The target is the VapC9 PIN-like domain-containing protein from Archaea.

Target sequence: MTQQIIIDACGWVAIIDAGINFEIELEHLLGNFELIVLPEITKELEKLNLKRARKNSLLLDLLAKKSNAIDYISHDLRHTDDIIYDLALNQNLAVLTVDKNLKMRLFKSGIDVIEVVQNNHLKLIEGL

Starting minibinder: SEVEELYRFFRFLRSSPEGREFLKDYAEEEGLTENQMDFIVRAFLEQEGLPEEEIDPALIEEAEEILEYARENAPGVYQLFLNQ

Predicted complex (target, then binder):
């Protein structure tokens, strides 16, 4: 069984800034897993790349090698957080994010949350 | 105010060995994992200073239930809090 997971743009930055081996950490927490990426997340990473040039070059290379892009159409949803939430709810994805409001929203809806702890490892918070 | 007492109580729970042990016992009684309990406590404390319209009333209600549980089932822990 393969658990799908989505990581938001600030989550990727937090992983890279912390020097976390996310593949090892996610395998420990989830077993076999598959990374999912949305175009909205790629666009956010590109914006961050303009401000963080060297680190975001590494992020884009890593994303291209390690994740499966999907086209998820959410006709009435405009904010990336809303798109991530809708996708996670409908397809039973786990979500790695550093956004406090998104974490609470996911948690209340029974969606598993992964967070970066102490800037050195990942922790799983099972949804209610 | 009652909400200020709740914030003081939860800061005490996080900052003391007796409070952390109480939270562990409460989580076990409620069927919560340590990570779930920690997340709830942090989410409540993060509301301090927010405008009233941004406060989640369900977190206030949960915090009130935890304080009342301490008063009834862990009076020693509650007394330590009062002596702060």
């Amino acid at each position: 069984m393969t658990q799908q997971i989505i990581i938001d743009a600030c989550g990727w930055v937090a992983i890279i800034d912390a020097g976390i081996n996310f593949e090892i950490e996610l395998e420990h927490l989830l077993g076999n897993f598959e990374l999912i990426v949305l175009p909205e997340i790629t666009k956010e990473l590109e914006k961050l790349n303009l401000k963080r040039a060297r680190k975001n070059s590494l992020l884009l290379d890593l994303l291209a090698k390690k994740s499966n892009a999907i086209d998820y159409i959410s006709h009435d949803l405009r904010h990336t957080d809303d798109i991530i939430y809708d996708l996670a709810l409908n397809q039973n994805l786990a979500v790695l994010t550093v956004d406090k409001n998104l974490k609470m929203r996911l948690f209340k809806s029974g969606i598993d949350v992964i967070e970066v702890v102490q800037n050195n490892h990942l922790k799983l918070i099972e949804g209610l | 105010s009652e909400v200020e007492e709740l914030y003081r109580f939860f800061r005490f729970l996080r900052s003391s060995p007796e409070g952390r042990e109480f939270l562990k016992d409460y989580a076990e009684e409620e069927g919560l994992t340590e990570n779930q309990m920690d997340f709830i406590v942090r989410a409540f404390l993060e509301q301090e200073g927010l405008p009233e319209e941004e406060i989640d009333p369900a977190l206030i209600e949960e915090a009130e239930e935890i304080l009342e549980y301490a008063r009834e089932n862990a009076p020693g822990v509650y007394q330590l809090f009062l002596n702060q």

Every structure and outcome here is a computational prediction, and none comes from an assay.

The first trial changed three residues on the binder's third helix: Phe39 to Asp, Ile40 to Leu and Arg42 to Trp. Phe39 lay against the target's Lys103, Met104, Phe107 and Ile125, Ile40 touched its Phe107, and Arg42 formed a salt bridge with its Glu115. The predictions gave reason to expect weaker binding than for the starting design, the parent at this point. No reliable bound arrangement emerged. Putting a carboxylate on a largely greasy patch while removing a salt bridge probably did the damage.

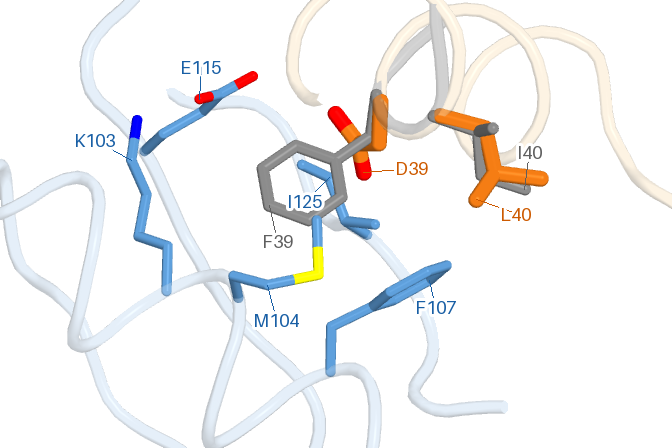
Phe39 to Asp and Ile40 to Leu, overlaid on the parent's pose near target Met104, Phe107 and Ile125, with old side chains gray, new ones orange and target residues blue. Here and below, any dashes link polar atoms that lie close in one sampled model; a bond that most other predictions lack is treated as absent in the text.

The second trial made Ala43 to Met, Ala58 to Leu and Glu61 to Arg. Ala43 only grazed the target's Met104, and the other two had no lasting contact. Against the parent, predicted binding came out about equal. Met43 settled against target Met104 and Leu58 against Lys108, while Arg61 stayed unengaged. The extra contact brought no net gain, and the parent was kept.

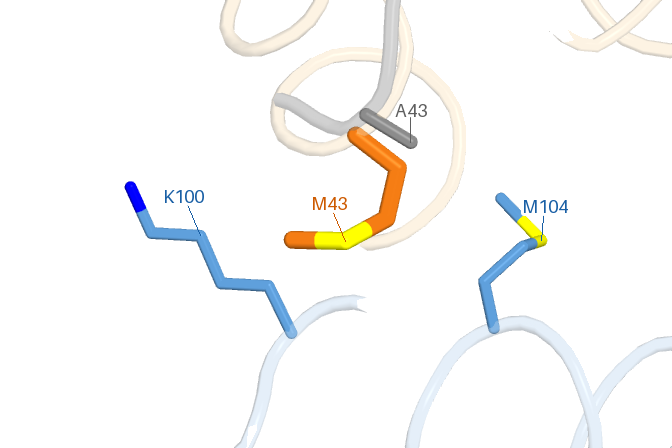
Ala43 to Met, beside target Lys100 and Met104.

Next came Gln47 to Ser, Leu50 to Glu and Leu59 to Tyr, all at positions with no regular hold on the target. With these, the binder was predicted to bind more readily, and it became the parent. Glu50, in a loop, took over the salt bridge to target Lys100 from binder Glu46, which now hydrogen-bonded to that lysine through the backbone. Tyr59, on the fourth helix, reached target Met104. Ser47 touched nothing consistently, and binder Asp56 lost its bridge to target Lys108. The new charge pair and aromatic contact plausibly extended the interface, though their shares cannot be separated.

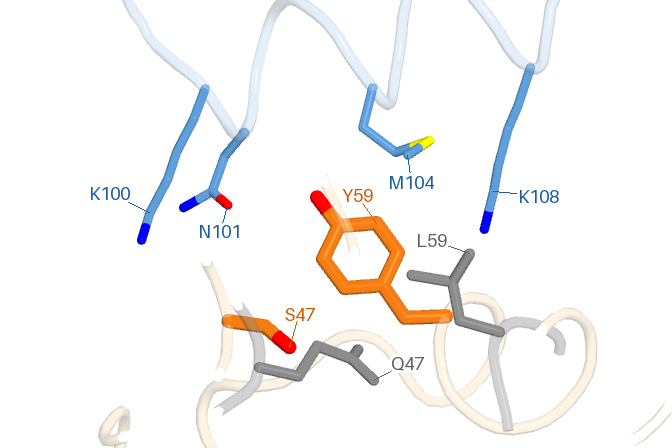
Leu59 to Tyr and Gln47 to Ser, with target Lys100, Asn101, Met104 and Lys108.

Trial four combined Gln36 to Lys, Phe39 to Met and Glu46 to Trp. Gln36 rested on the target's Phe107 and Glu126 and hydrogen-bonded to the backbone of Glu126 and Gly127. Phe39 covered its hydrophobic patch, and Glu46 had the backbone bond to target Lys100. Built this way, the binder was expected to be a far looser partner, and the model could not place it with confidence. Lysine cannot reproduce an amide's hydrogen bonding, and methionine lacks a ring's broad face, so both are suspects.

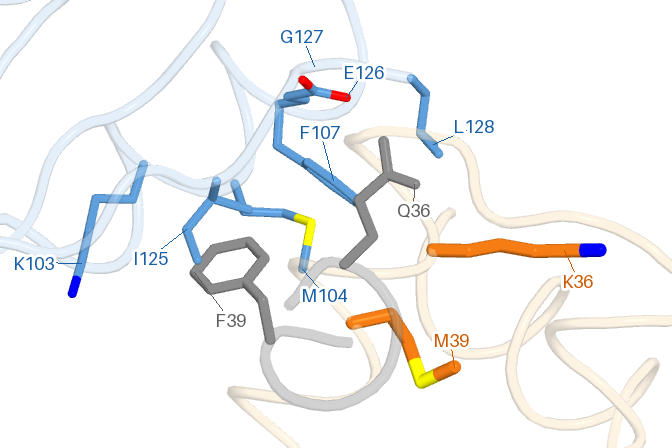
Phe39 to Met and Gln36 to Lys on the parent's pose, near target Met104, Phe107, Ile125 and Glu126.

The fifth trial paired Phe39 to Arg with Arg42 to His. Phe39 still sat among the target's Lys103, Met104, Phe107 and Ile125, and Arg42 bridged to its Glu115 despite lying close to its Lys103 and Lys123. Taken together, the substitutions appeared to disfavor binding strongly in the model, leaving no dependable pose. Arg39 would bring positive charge to a greasy spot beside a lysine, and the shorter, mostly neutral histidine would probably lose the bridge.

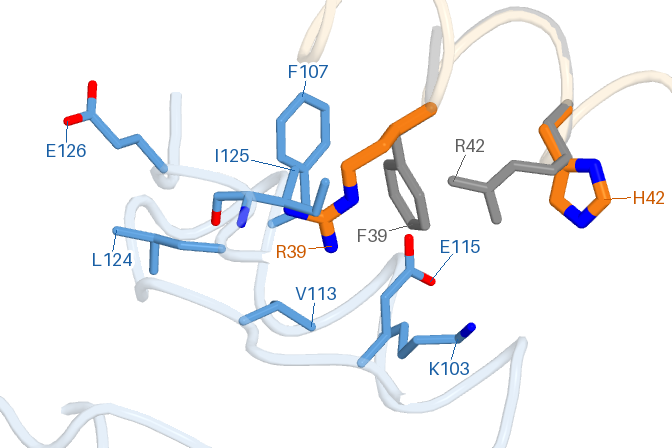
Phe39 to Arg and Arg42 to His on the parent's pose, near target Lys103, Phe107 and Glu115.

Thr33 to Ser, Gln36 to Met and Asp56 to Glu followed. Thr33 and Asp56, both in loops, only brushed the target's Glu126 and Lys108 respectively, whereas Gln36 held the backbone of its C-terminal tail. Much weaker binding was expected, and the binder's position was uncertain. The loop changes were conservative, so suspicion falls on Met36, which has roughly glutamine's length but no amide.

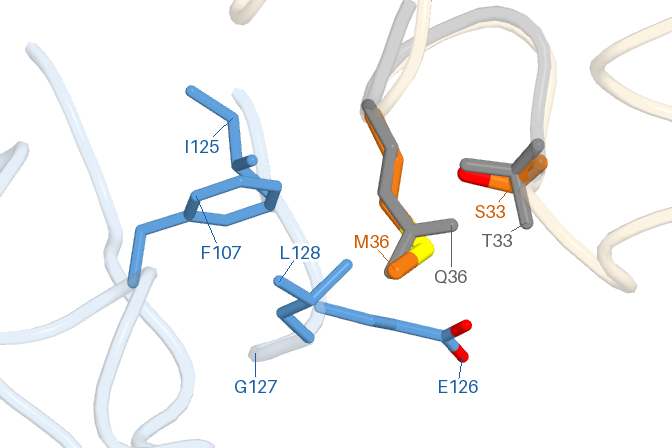
Gln36 to Met and Thr33 to Ser, with target Phe107 and the stretch from Ile125 to Leu128.

Trial seven made Asp56 to Trp and Tyr59 to Met. Asp56 was at the fringe of the target's Lys108, and Tyr59 leaned on its Met104. The variant fell far below the parent in predicted binding and found no convincing placement. Losing the ring at 59 may have mattered, as may replacing a small acid with a bulky indole near a lysine.

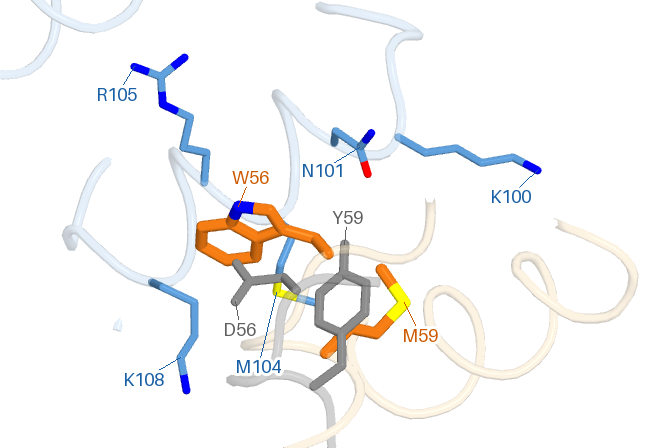
Tyr59 to Met and Asp56 to Trp, with target Met104, Arg105 and Lys108.

The eighth trial tried Asp38 to Ser and Ala58 to Leu. Asp38 formed a salt bridge with the target's Lys123, and Ala58 just reached its Lys108. So changed, the binder was predicted to bind less readily, with no trustworthy pose. Leu58 had been tolerated in the second trial, which points toward the lost charge pair at 38, although the parent had changed since then.

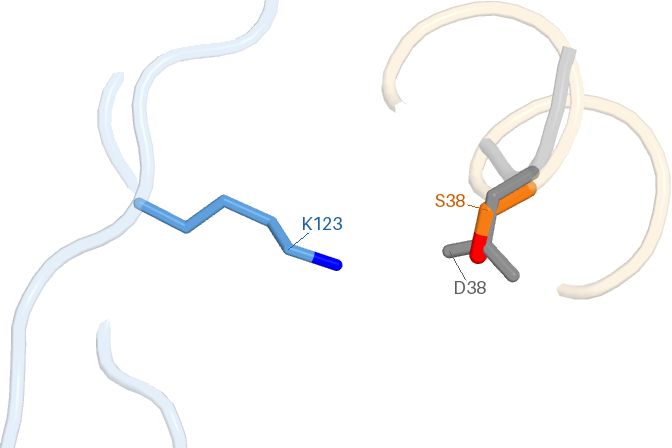
Asp38 to Ser, beside target Lys123.

Trial nine introduced Gln36 to Tyr, Ser47 to Glu and Tyr59 to Leu. Gln36 linked the target's Phe107 and tail backbone, Ser47 had no regular partner, and Tyr59 touched target Met104. By prediction, the target would find this a much looser partner. No clear complex formed in the model. A bulky ring at 36 probably could not make the amide's bonds, and restoring leucine at 59 brought back a residue that had not held the target.

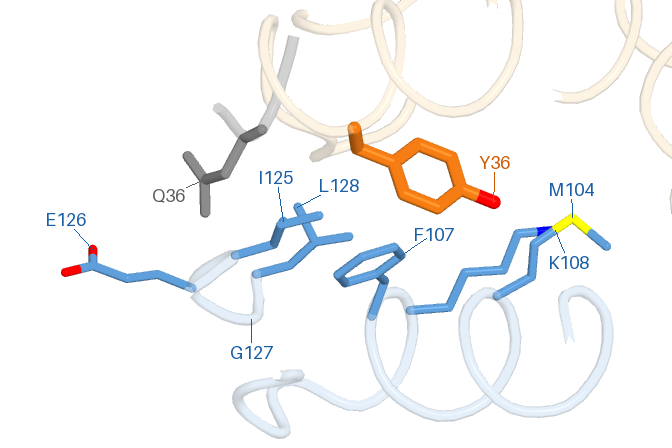
Gln36 to Tyr, with target Phe107, Ile125, Glu126 and Gly127.

The tenth trial brought Asn35 to Ser, Gln36 to Glu and Glu46 to Val. Asn35 lay against the target's Lys123 and Ile125 and hydrogen-bonded to its Leu124 backbone. Gln36 continued that bonding along the tail, and Glu46 had its backbone link to target Lys100. As a set, these appeared to count heavily against computed binding, and the pose was unresolved. Serine may be too short, while glutamate keeps glutamine's shape but loses its hydrogen-bond donor and adds negative charge near target Glu126.

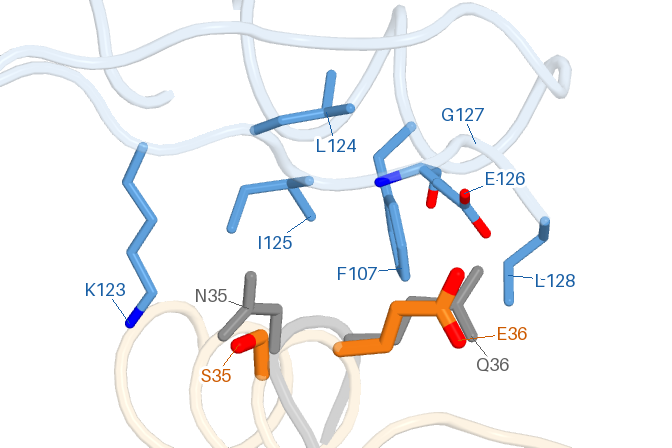
Gln36 to Glu and Asn35 to Ser on the parent's pose, along target Lys123 to Leu128.

Then came Leu32 to Tyr, Gln36 to Met and Glu50 to Ser. Leu32 skimmed the target's Leu128, Gln36 bonded to its tail, and Glu50 paired with its Lys100. There was reason to expect weaker binding, and no firm placement emerged. Polar links at both ends of the interface were removed, which is a likely cause. The contacts do not explain why the drop was smaller than in the earlier Met36 trial.

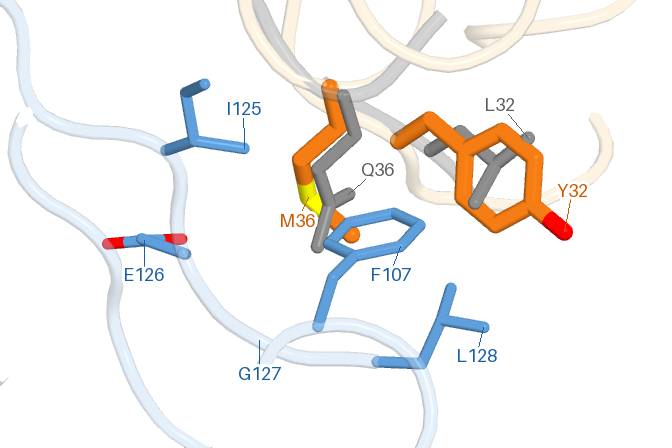
Gln36 to Met and Leu32 to Tyr, with target Phe107, Glu126 and Leu128.

Trial twelve coupled Asn35 to Arg with Arg42 to Glu. Asn35 bonded to the backbone of the target's Leu124, and Arg42 sat between an attractive partner, target Glu115, and two target lysines. Computed binding was far poorer than the parent's, with no settled pose. An acid at 42 might suit the lysines, but it would face Glu115 with a like charge, and Arg35 would put a long cation beside target Lys123.

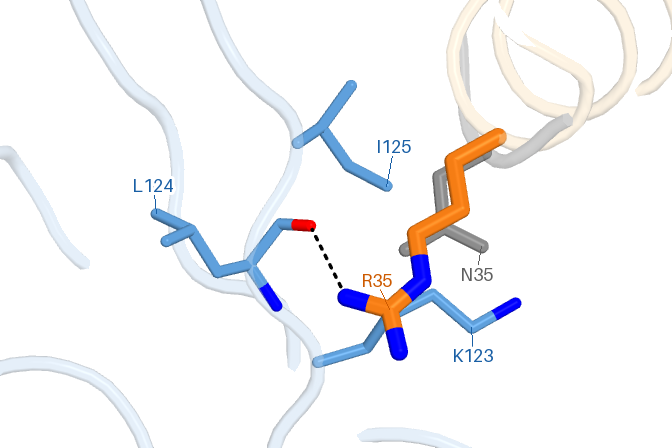
Asn35 to Arg, with target Lys123, Leu124 and Ile125.

The thirteenth trial made Phe39 to Ala, Arg42 to Phe and Glu46 to Asp. These residues met the target's hydrophobic patch, Glu115 and Lys100, respectively. The binder was now predicted to bind much less readily and could not be positioned reliably. Alanine would leave most of the patch uncovered, and a ring at 42 evidently did not make up for that or for the missing bridge.

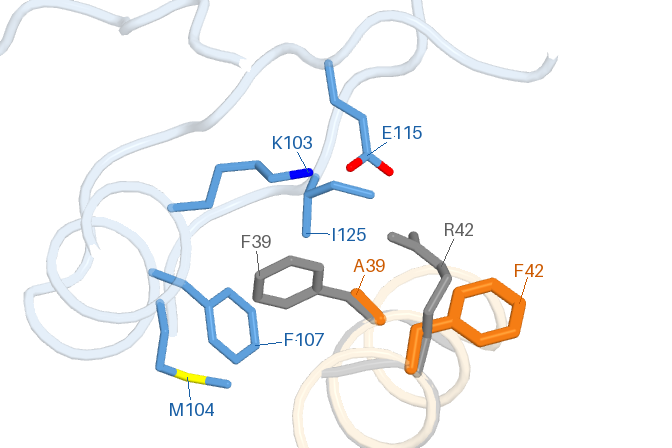
Phe39 to Ala and Arg42 to Phe on the parent's pose, near target Lys103, Phe107 and Glu115.

Trial fourteen changed Phe10 to Leu in the first helix and Gly19 to Lys in the second. Neither residue had a lasting contact with the target. With both built in, the binder was predicted to be a tighter partner, and it became the parent. The new residues also stayed clear of the target, but binder Ala43 now rested on target Met104, and binder Asp56 lay against target Lys108 and regained its salt bridge. The effect was presumably indirect. Lysine favors a helix more than glycine does, so a steadier fold is one possibility.

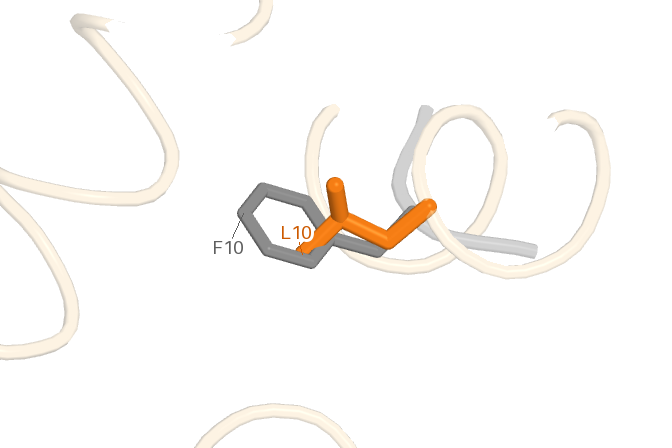
Phe10 to Leu, with no target residue near enough to be drawn.

Gln36 to Leu and Ile40 to Arg came next. Both original residues touched the target's Phe107, and Gln36 also bonded to the backbone of its Glu126 and Gly127. Together, the substitutions appeared strongly unfavorable for modelled binding, and no credible pose remained. Like every other replacement tried at 36, leucine lacks the amide, while Arg40 swapped a compact hydrophobic contact for a long charged chain.

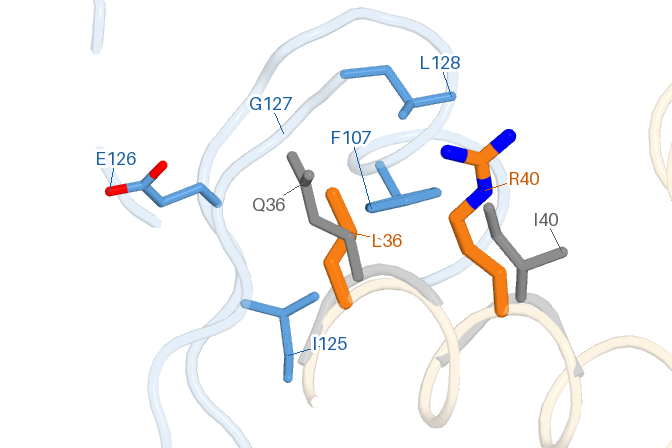
Gln36 to Leu and Ile40 to Arg, with target Phe107, Glu126 and Gly127.

Trial sixteen made Arg42 to Ile, Glu46 to Arg and Tyr59 to Met. Arg42 bridged to the target's Glu115, and Glu46 lay along its Lys100. In this parent, Tyr59 touched target Met104 and Phe107 and hydrogen-bonded to the Met104 backbone. Far weaker binding was expected, with the binder's placement in doubt. Each change had a plausible cost: a lost bridge, a positive charge facing a lysine, and the loss of tyrosine's ring and hydroxyl.

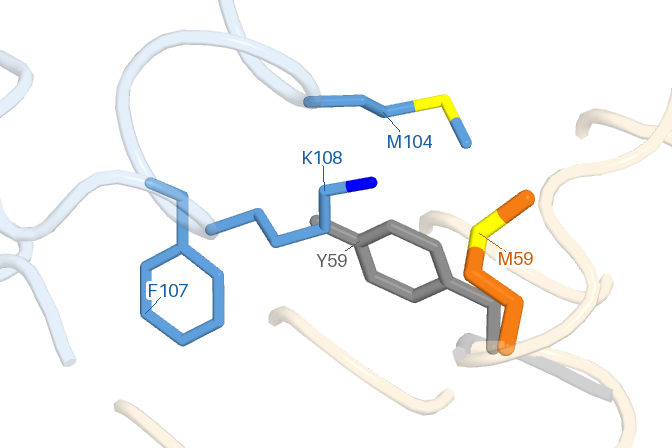
Tyr59 to Met on the parent's pose, with target Met104, Phe107 and Lys108.

The seventeenth trial paired Val3 to Ile with Ala58 to Leu. Val3 had no regular target contact, and Ala58 made only glancing contact with the target's Lys108. Predicted binding came out better than the parent's, and both substitutions were carried forward. Leu58 nestled against target Lys108 and Leu128, while Ile3 remained off the interface and binder Glu46 stopped leaning on target Lys100. Leucine suits a lysine's hydrocarbon stem and another leucine. Its earlier trials had brought no gain, though, so any benefit may depend on the surrounding sequence, and Ile3 may have contributed.

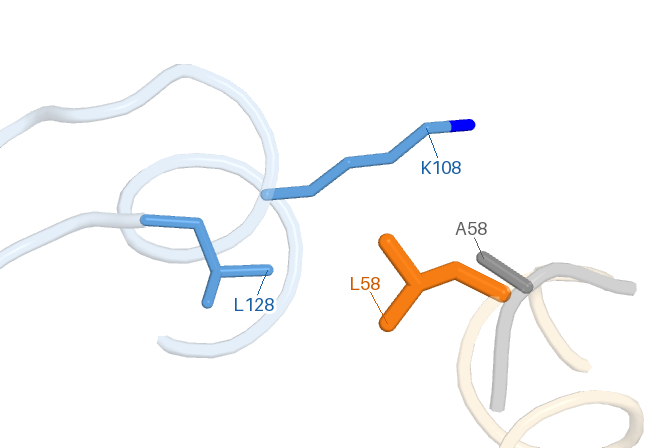
Ala58 to Leu, with target Lys108 and Leu128.

Trial eighteen introduced Ala43 to Met, Glu64 to Arg and Glu65 to Ser. Ala43 touched the target's Met104, and neither glutamate engaged the target consistently. This binder was predicted to bind more readily and became the parent. Met43 spanned target Lys103 and Met104, binder Phe39 traded contact with Met104 for Glu115, and binder Glu46 lost its backbone bond to Lys100. Arg64 and Ser65 found no partners. Methionine probably filled space that alanine left open, but it had been part of a neutral trial before, so the shift in surface charge may also have helped.

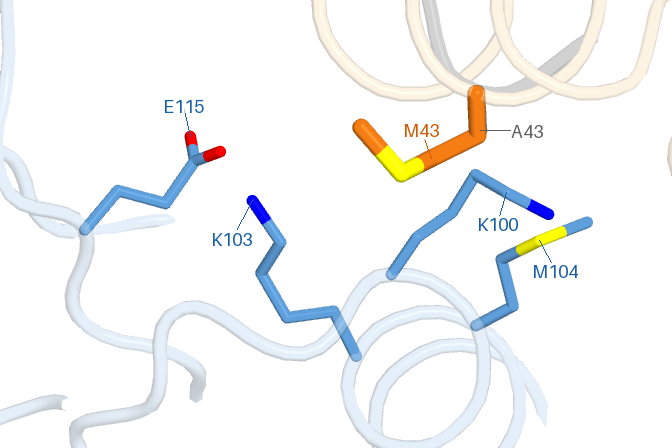
Ala43 to Met, with target Lys100, Lys103, Met104 and Glu115.

Trial nineteen made Phe39 to Tyr, Met43 to Phe and Glu50 to Tyr. Phe39 lay against the target's Lys103, Phe107, Glu115 and Ile125, Met43 covered its Lys103 and Met104, and Glu50 bridged to its Lys100. The model made this a far looser partner. Tyr39 kept target Phe107 and Ile125 but left Lys103 and Glu115 and hydrogen-bonded to Lys123. Phe43 added contact with Phe107, and Tyr50 touched target Asn101 in place of the salt bridge. Binder Gln36 and Ile40 reached target Leu128, but binder Asn35 lost its hold on Lys123, Leu124 and Ile125. The bulkier rings seem to have shifted the binder, gaining contacts at the expense of more useful ones.

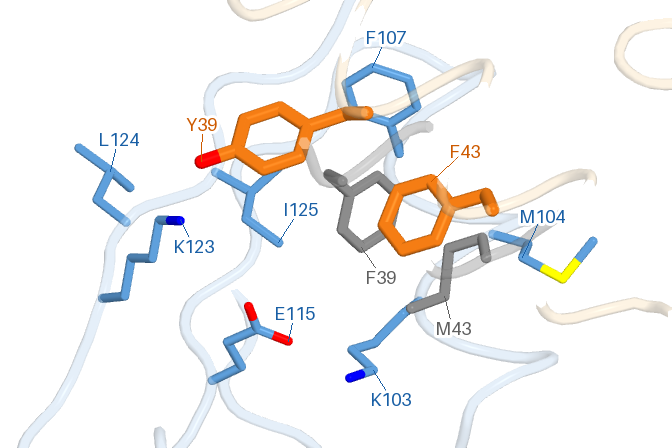
Phe39 to Tyr and Met43 to Phe, with target Lys103, Met104, Phe107, Lys123 and Ile125.

The best design was therefore the one from trial eighteen, which had a confidently modelled interface and far better predicted binding than the start. It carried Val3 to Ile, Phe10 to Leu, Gly19 to Lys, Ala43 to Met, Gln47 to Ser, Leu50 to Glu, Ala58 to Leu, Leu59 to Tyr, Glu64 to Arg and Glu65 to Ser.

Final sequence: SEIEELYRFLRFLRSSPEKREFLKDYAEEEGLTENQMDFIVRMFLESEGEPEEEIDPLYIEEARSILEYARENAPGVYQLFLNQ

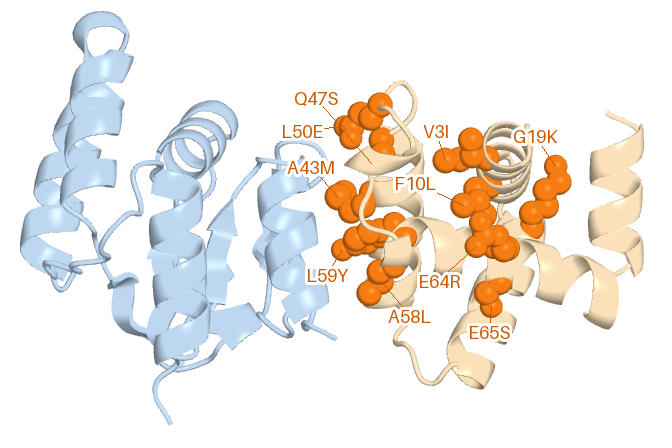
The whole final complex, with the target pale blue, the binder pale orange and side chains that differ from the start as orange spheres.

Because every trial changed several residues, the lessons for single positions are inferences. The predictions favor a hydrophobic center on the binder's third helix: phenylalanine at 39 against target Phe107 and Ile125, isoleucine at 40 against Phe107, and flexible methionine at 43 over Lys103 and Met104. Beside it, they favor amides at 35 and 36 that bond to the target's backbone at Leu124, Glu126 and Gly127. On the fourth helix, leucine at 58 and tyrosine at 59 extend the contact to target Lys108, Leu128 and Met104.

Around this center, the predictions favor matched charges: binder Asp38 with target Lys123, Arg42 with Glu115, Glu46 and Glu50 near Lys100, and Asp56 with Lys108. They argue against putting charge into the hydrophobic center, replacing either amide or the tyrosine, giving up salt bridges, and crowding positions 39 and 43 with larger rings together. The predicted gains came from leaving the original anchors intact while changing residues around them and elsewhere in the fold.